# Substitutions in a nanobody designed against a GspG domain protein

The target was a Planctomycetia protein containing the C-terminal domain of type II secretion system protein GspG. The sequence used may represent a single domain.

Target sequence: MLLLLAVSPGCNKYDYVLAQTNNLRAISLACQLYHSSYGTYPEELIEPELAPFLGGDFTLLVDEWGNSVNYQVTEKGFVLSSPGPDGESGTDDDIHMTHPEPDQ

Starting nanobody (VHH) sequence: QVQLVESGGGLVRPGGSLRLSCAASGSISVIIRFGWYRQAPGKQRELVARITAKGRTDYADSVKGRFTISRDNAKNAVYLQMNSLKPEDTAVYYCNARVLGRDDVDYWGQGTQVTVSS

Here is the predicted structure of the unmutated complex.
Amino acid sequence: MLLLLAVSPGCNKYDYVLAQTNNLRAISLACQLYHSSYGTYPEELIEPELAPFLGGDFTLLVDEWGNSVNYQVTEKGFVLSSPGPDGESGTDDDIHMTHPEPDQ
Amino acid sequence: QVQLVESGGGLVRPGGSLRLSCAASGSISVIIRFGWYRQAPGKQRELVARITAKGRTDYADSVKGRFTISRDNAKNAVYLQMNSLKPEDTAVYYCNARVLGRDDVDYWGQGTQVTVSS
């Protein structure tokens, strides 16, 4: 579905950060459903076995700025990140999502 | 492996139009972005236009308003519509595709010659 730019007076900007956060949530759910089915998390997001949980849409794995989404399996789950507008991991504009969410 | 095949180059008079095509084949997960690059004799290869999987485009200043990049995800193909061609557009044009993988990989076509001359 093509997202329309969110428009209010004085702002002509599509909210790429919100859209990408929602994309990461969709990927996270897919990995959790994969885990429910296979007993492990996927080793990489491009596994054919993950595709059904992504709705067959590997374009979710490309961020709103045209970079690939980063994925790392951890001892307890996984971390997703999007490099954001500058295309560089580890910068201020990265978007991260950790599952399970860390304790306080 | 992914192979890229360009077509549509040729000789055209100034002010004319050409449409370049590039088709990707092979074992393709998703093409993160397509790009068209060009290289004139004695010059560095330069980006002409780029289009992401979600349709975001970028153009070199020298071609804005004259060239249009588009892609067909179902065919794994990218196109460059070149209008109002100038002698300065003469170059070998290369298709580039970055493909999602464990590590992302750039693939390049062999190039197609575009010559703009009287």

The site on the target comprised Y16, Q20, N23, F58, T59 and L61 in helices, and E44, I46, V62 through G66, and S68 in loops. Numbering is sequential along each chain and follows no antibody scheme. All structures and binding effects described here were computed, and none was measured. Each variant was made from, and compared with, the best design so far, termed the baseline.

## 1. A53V

With A53V in CDR2, binding was expected to increase relative to the starting design. That design could not be placed reliably on the target, whereas the variant docked with V53 against target V62. The larger, branched side chain probably supplied a hydrophobic anchor, and the substitution was carried forward.

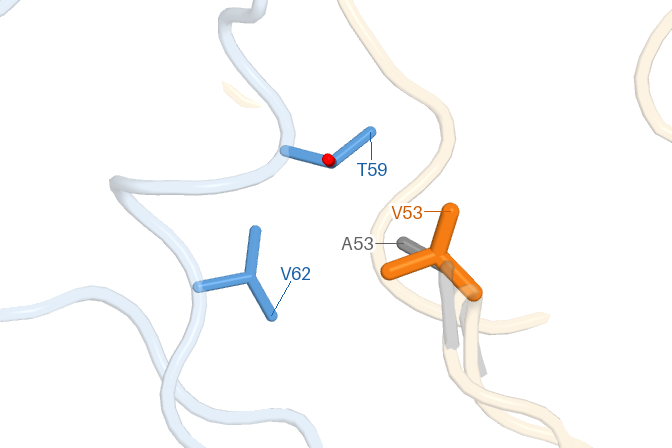
A53V near target T59 and V62, with the old side chain in gray, the new one in orange and target residues in blue. Here and below, any dashes link polar atoms that lie close in one sampled model; some don't hold up in repeat predictions, and the text doesn't count them.

## 2. R56E

When the binder took on R56E in CDR2, its predicted engagement was preserved. Arginine had rested against target W65, while glutamate formed a hydrogen bond to target Y16. One interaction may have compensated for the other despite the charge reversal. The baseline kept R56.

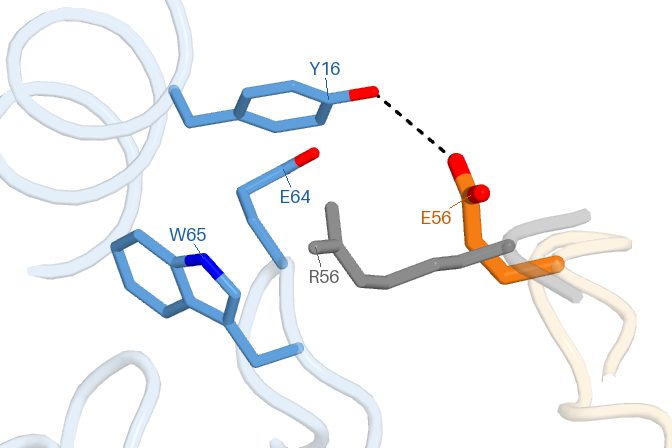
R56E with target Y16, E64 and W65.

## 3. G101P

Following G101P in CDR3, the binder was predicted to bind less tightly. Glycine had only grazed target I46, yet the variant had no dependable binding orientation. Proline restricts the backbone and may have excluded a loop shape that glycine allowed. G101 was retained.

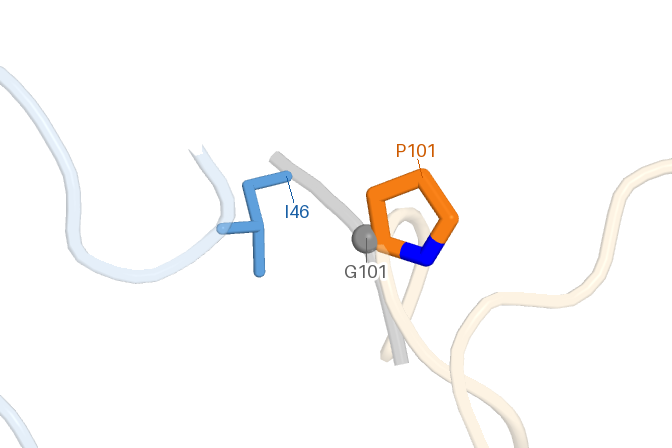
G101P beside target I46.

## 4. R56H

With R56H in CDR2, binding was expected to stay level with the baseline. Histidine lay against target Y16 and E64 instead of W65, and binder I32 lost its contact with target G66. These gains and losses appeared to balance, and the baseline was unchanged.

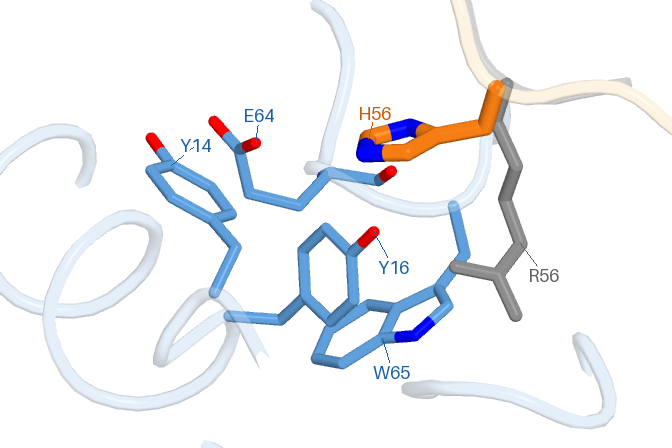
R56H among target Y14, Y16, E64 and W65.

## 5. I32Y

When I32Y was introduced into CDR1, modelled engagement was severely impaired. Isoleucine had fitted against target V62 and G66, but the tyrosine variant could not be docked with confidence. A rigid aromatic ring was probably too bulky so close to the target loop. I32 was kept.

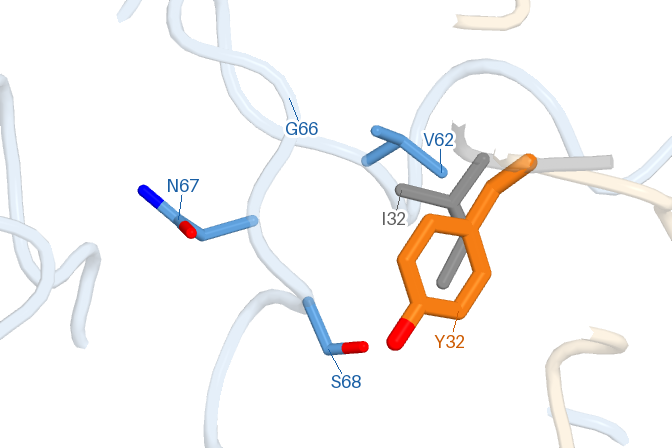
I32Y with target V62, G66, N67 and S68.

## 6. D104W

Following D104W in CDR3, the binder was predicted to bind far less tightly. Aspartate had formed a hydrogen bond with target S68, and with tryptophan the arrangement of the complex became uncertain. Loss of the hydrogen bond acceptor, added bulk or both could have been responsible. The variant was discarded.

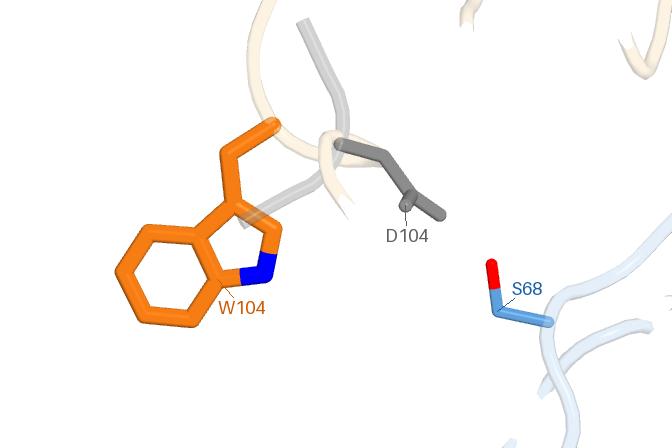
D104W near target S68, with the variant laid onto the earlier design's pose.

## 7. R33Y

With R33Y in CDR1, binding was expected to increase greatly. Arginine's hydrogen bond to the backbone of target G66 gave way to a glancing contact from tyrosine, while binder V53 gained packing against target T59. Tyrosine's own contact did not explain so large a gain, though the substitution may have helped CDR2 settle onto the target. This variant became the baseline.

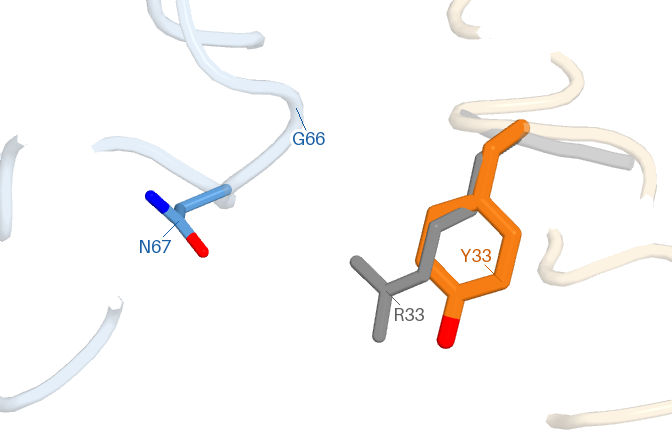
R33Y beside target G66 and N67.

## 8. R50F

When the binder took on R50F in CDR2, its predicted engagement was impaired. Arginine had brushed target W65, whereas phenylalanine made no consistent contact with the target. So faint an interaction hardly accounted for the decline, and arginine may also have supported the binder's local structure. R50 was retained.

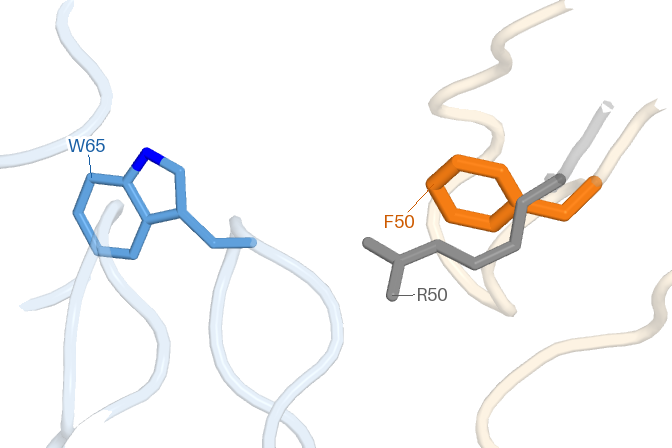
R50F near target W65.

## 9. V53P

Following V53P in CDR2, the binder was predicted to bind much less tightly. Valine had sat against target T59 and V62, and no reliable complex emerged with proline. Its ring removes the backbone amide hydrogen and limits rotation, which may have distorted the loop. The baseline kept V53.

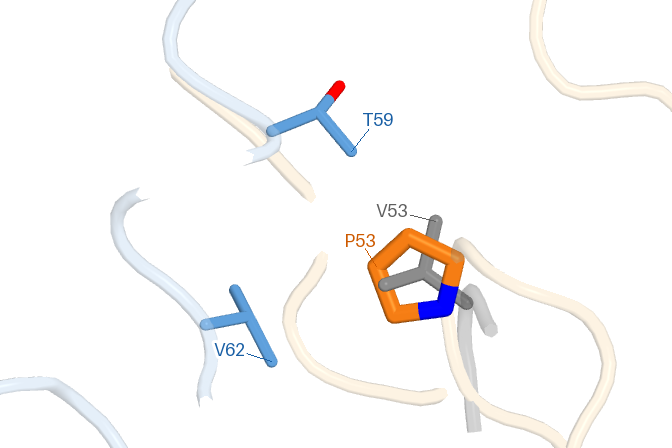
V53P with target T59 and V62.

## 10. K54F

With K54F in CDR2, binding was expected to decrease. Lysine had hydrogen-bonded to the backbone of target V62 and lain along target E64, forming a salt bridge with it. Phenylalanine instead packed against target T59 and V62, while binder T52 and R56 lost their contacts with target G66 and W65, respectively. Nonpolar packing apparently could not replace these interactions along an acidic loop, and K54 stayed.

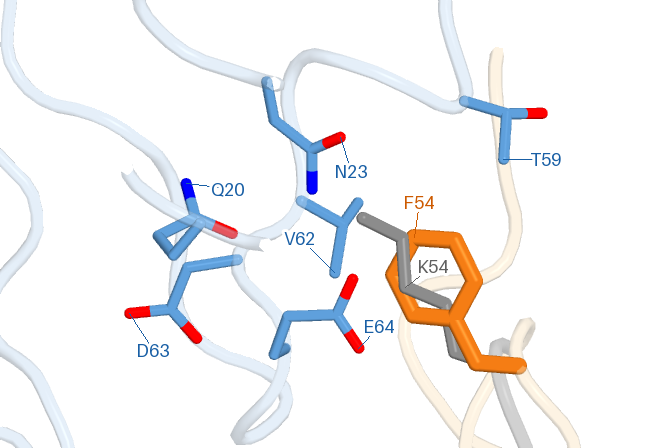
K54F among target Q20, N23, T59, V62, D63 and E64.

## 11. R56Y

When R56Y was introduced into CDR2, modelled engagement was impaired. Packing moved from target W65 to target Y16. Losing W65 was an incomplete explanation, since glutamate and histidine had given up that contact without penalty on an earlier baseline. The larger ring may have fitted less well, and it was not adopted.

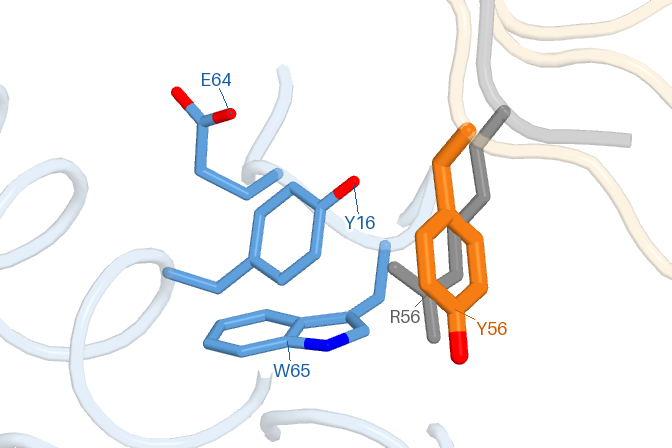
R56Y with target Y16, E64 and W65.

## 12. S29I

Following S29I in CDR1, the binder was predicted to bind more tightly. Serine had made no lasting contact, whereas isoleucine reached target I46 and F58. Covering these nonpolar side chains probably extended the hydrophobic interface. S29I joined A53V and R33Y in the baseline.

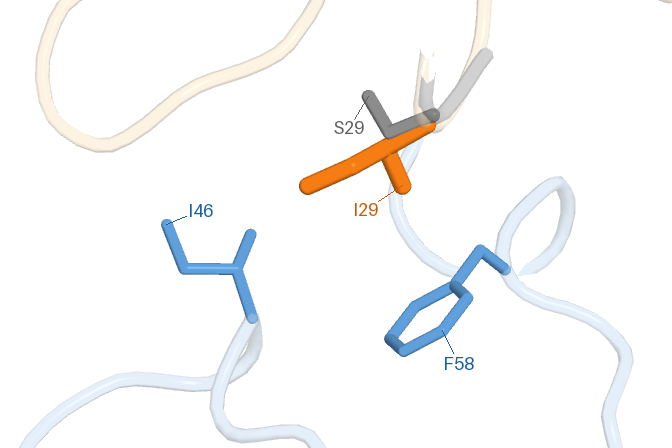
S29I beside target I46 and F58.

## 13. R56F

With R56F in CDR2, binding was expected to decrease. In this baseline, arginine lay against both target Y16 and W65, while phenylalanine only skimmed target E64. Together with R56Y, this suggested that six-membered aromatic rings suited the position poorly, despite its aromatic neighbours. R56 was retained.

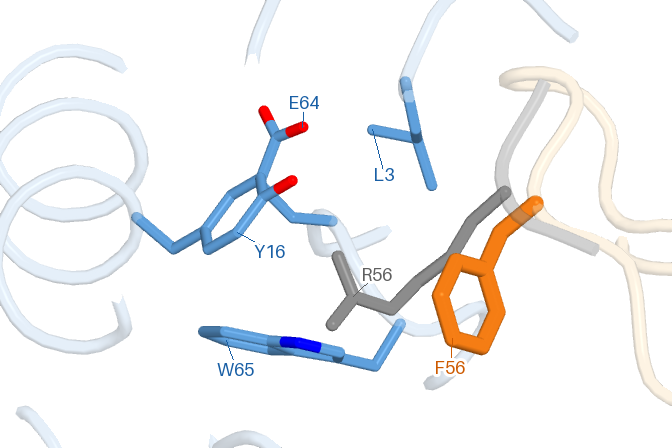
R56F among target L3, Y16, E64 and W65.

## 14. I32M

When the binder took on I32M in CDR1, its predicted engagement was preserved. Methionine kept the contact with target V62 and exchanged target G66 for N67 and S68. Its flexible chain probably adapted to a space that tyrosine could not. The baseline kept I32.

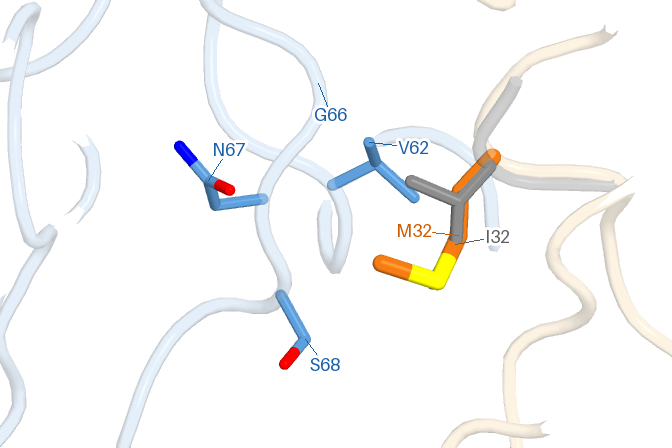
I32M with target V62, G66, N67 and S68.

## 15. D103I

Following D103I in CDR3, the binder was predicted to bind about as tightly as the baseline. Neither side chain touched the target consistently, suggesting a position outside the interface. Binder R56 lost its packing against target Y16 at no evident cost. The substitution was not carried forward.

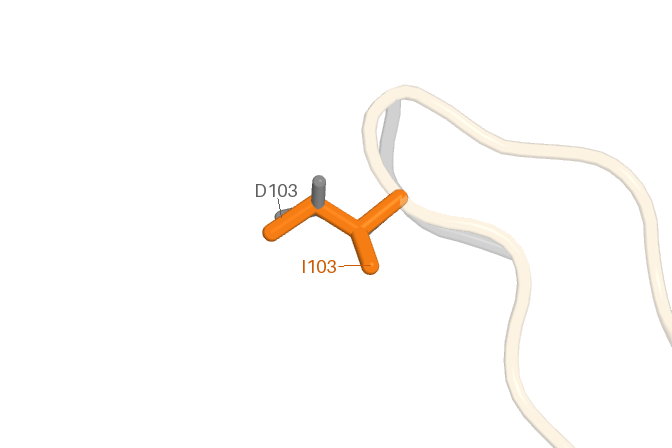
D103I, with no target residue close enough to be drawn.

## 16. V53P

With V53P in CDR2, now on the baseline containing S29I, binding was expected to decrease sharply. Proline contacted target T59 and V62, as valine had. However, binder T52 lost its packing against target G66, and binder K54 traded its hydrogen bond to the backbone of target V62 for one to target N23. Proline thus appeared to displace its neighbours, consistent with the loop distortion proposed for variant 9. V53 was kept.

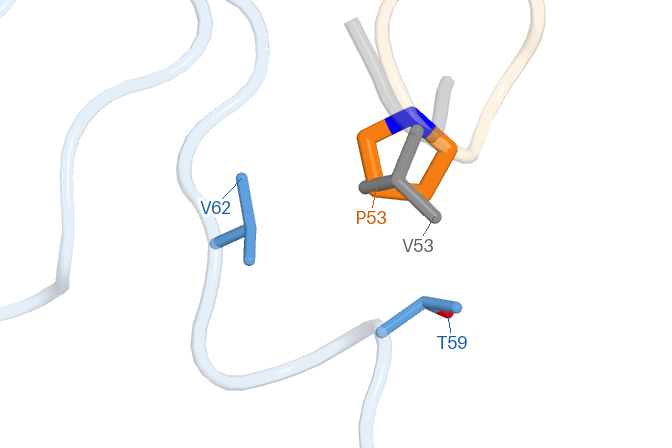
V53P beside target T59 and V62.

## The final design and what the target favors

The best design combined S29I/R33Y/A53V. It had a confidently modelled interface and was predicted to bind far better than the starting nanobody.

Final sequence: QVQLVESGGGLVRPGGSLRLSCAASGSIIVIIYFGWYRQAPGKQRELVARITVKGRTDYADSVKGRFTISRDNAKNAVYLQMNSLKPEDTAVYYCNARVLGRDDVDYWGQGTQVTVSS

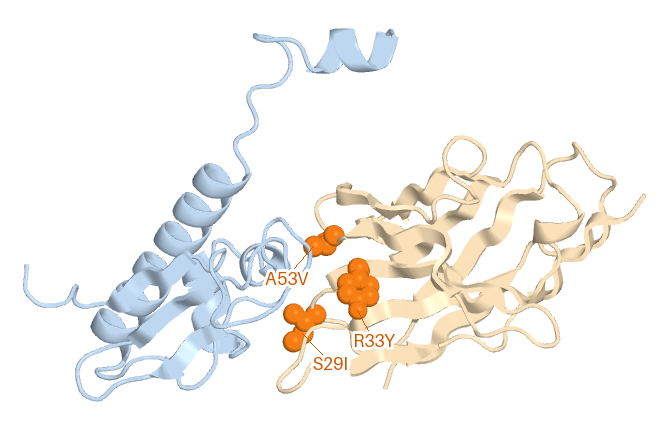
The final complex, with the target in pale blue, the binder in pale orange and the side chains changed by S29I/R33Y/A53V as orange spheres.

The predictions favored aliphatic side chains over the target's nonpolar surface. Binder I29 covered target I46 and F58, binder V30 also met F58, and binder L100 lay against target I46 and L61. Binder I32 and V53 shared target V62, with V53 extending to target T59, while binder I32 and T52 rested on target G66. Tyrosine was strongly preferred to arginine at binder position 33, probably for an indirect reason.

Polar partners completed the modelled interface. Binder K54 and R102 formed salt bridges with target E64 and E44, respectively, and binder D104 hydrogen-bonded to target S68. Binder R56 lay against target Y16 and W65, although glutamate and histidine were tolerated there. Binder V30, T52, L100 and R102 were never varied, so their roles rested on contacts alone.

The predictions disfavored proline at binder positions 53 and 101, as well as the large aromatic residues tried at 32, 50, 54, 56 and 104. Overall, they favored adding moderately sized hydrophobic side chains opposite nonpolar patches while preserving loop shape and the polar contacts to target V62, E64 and S68.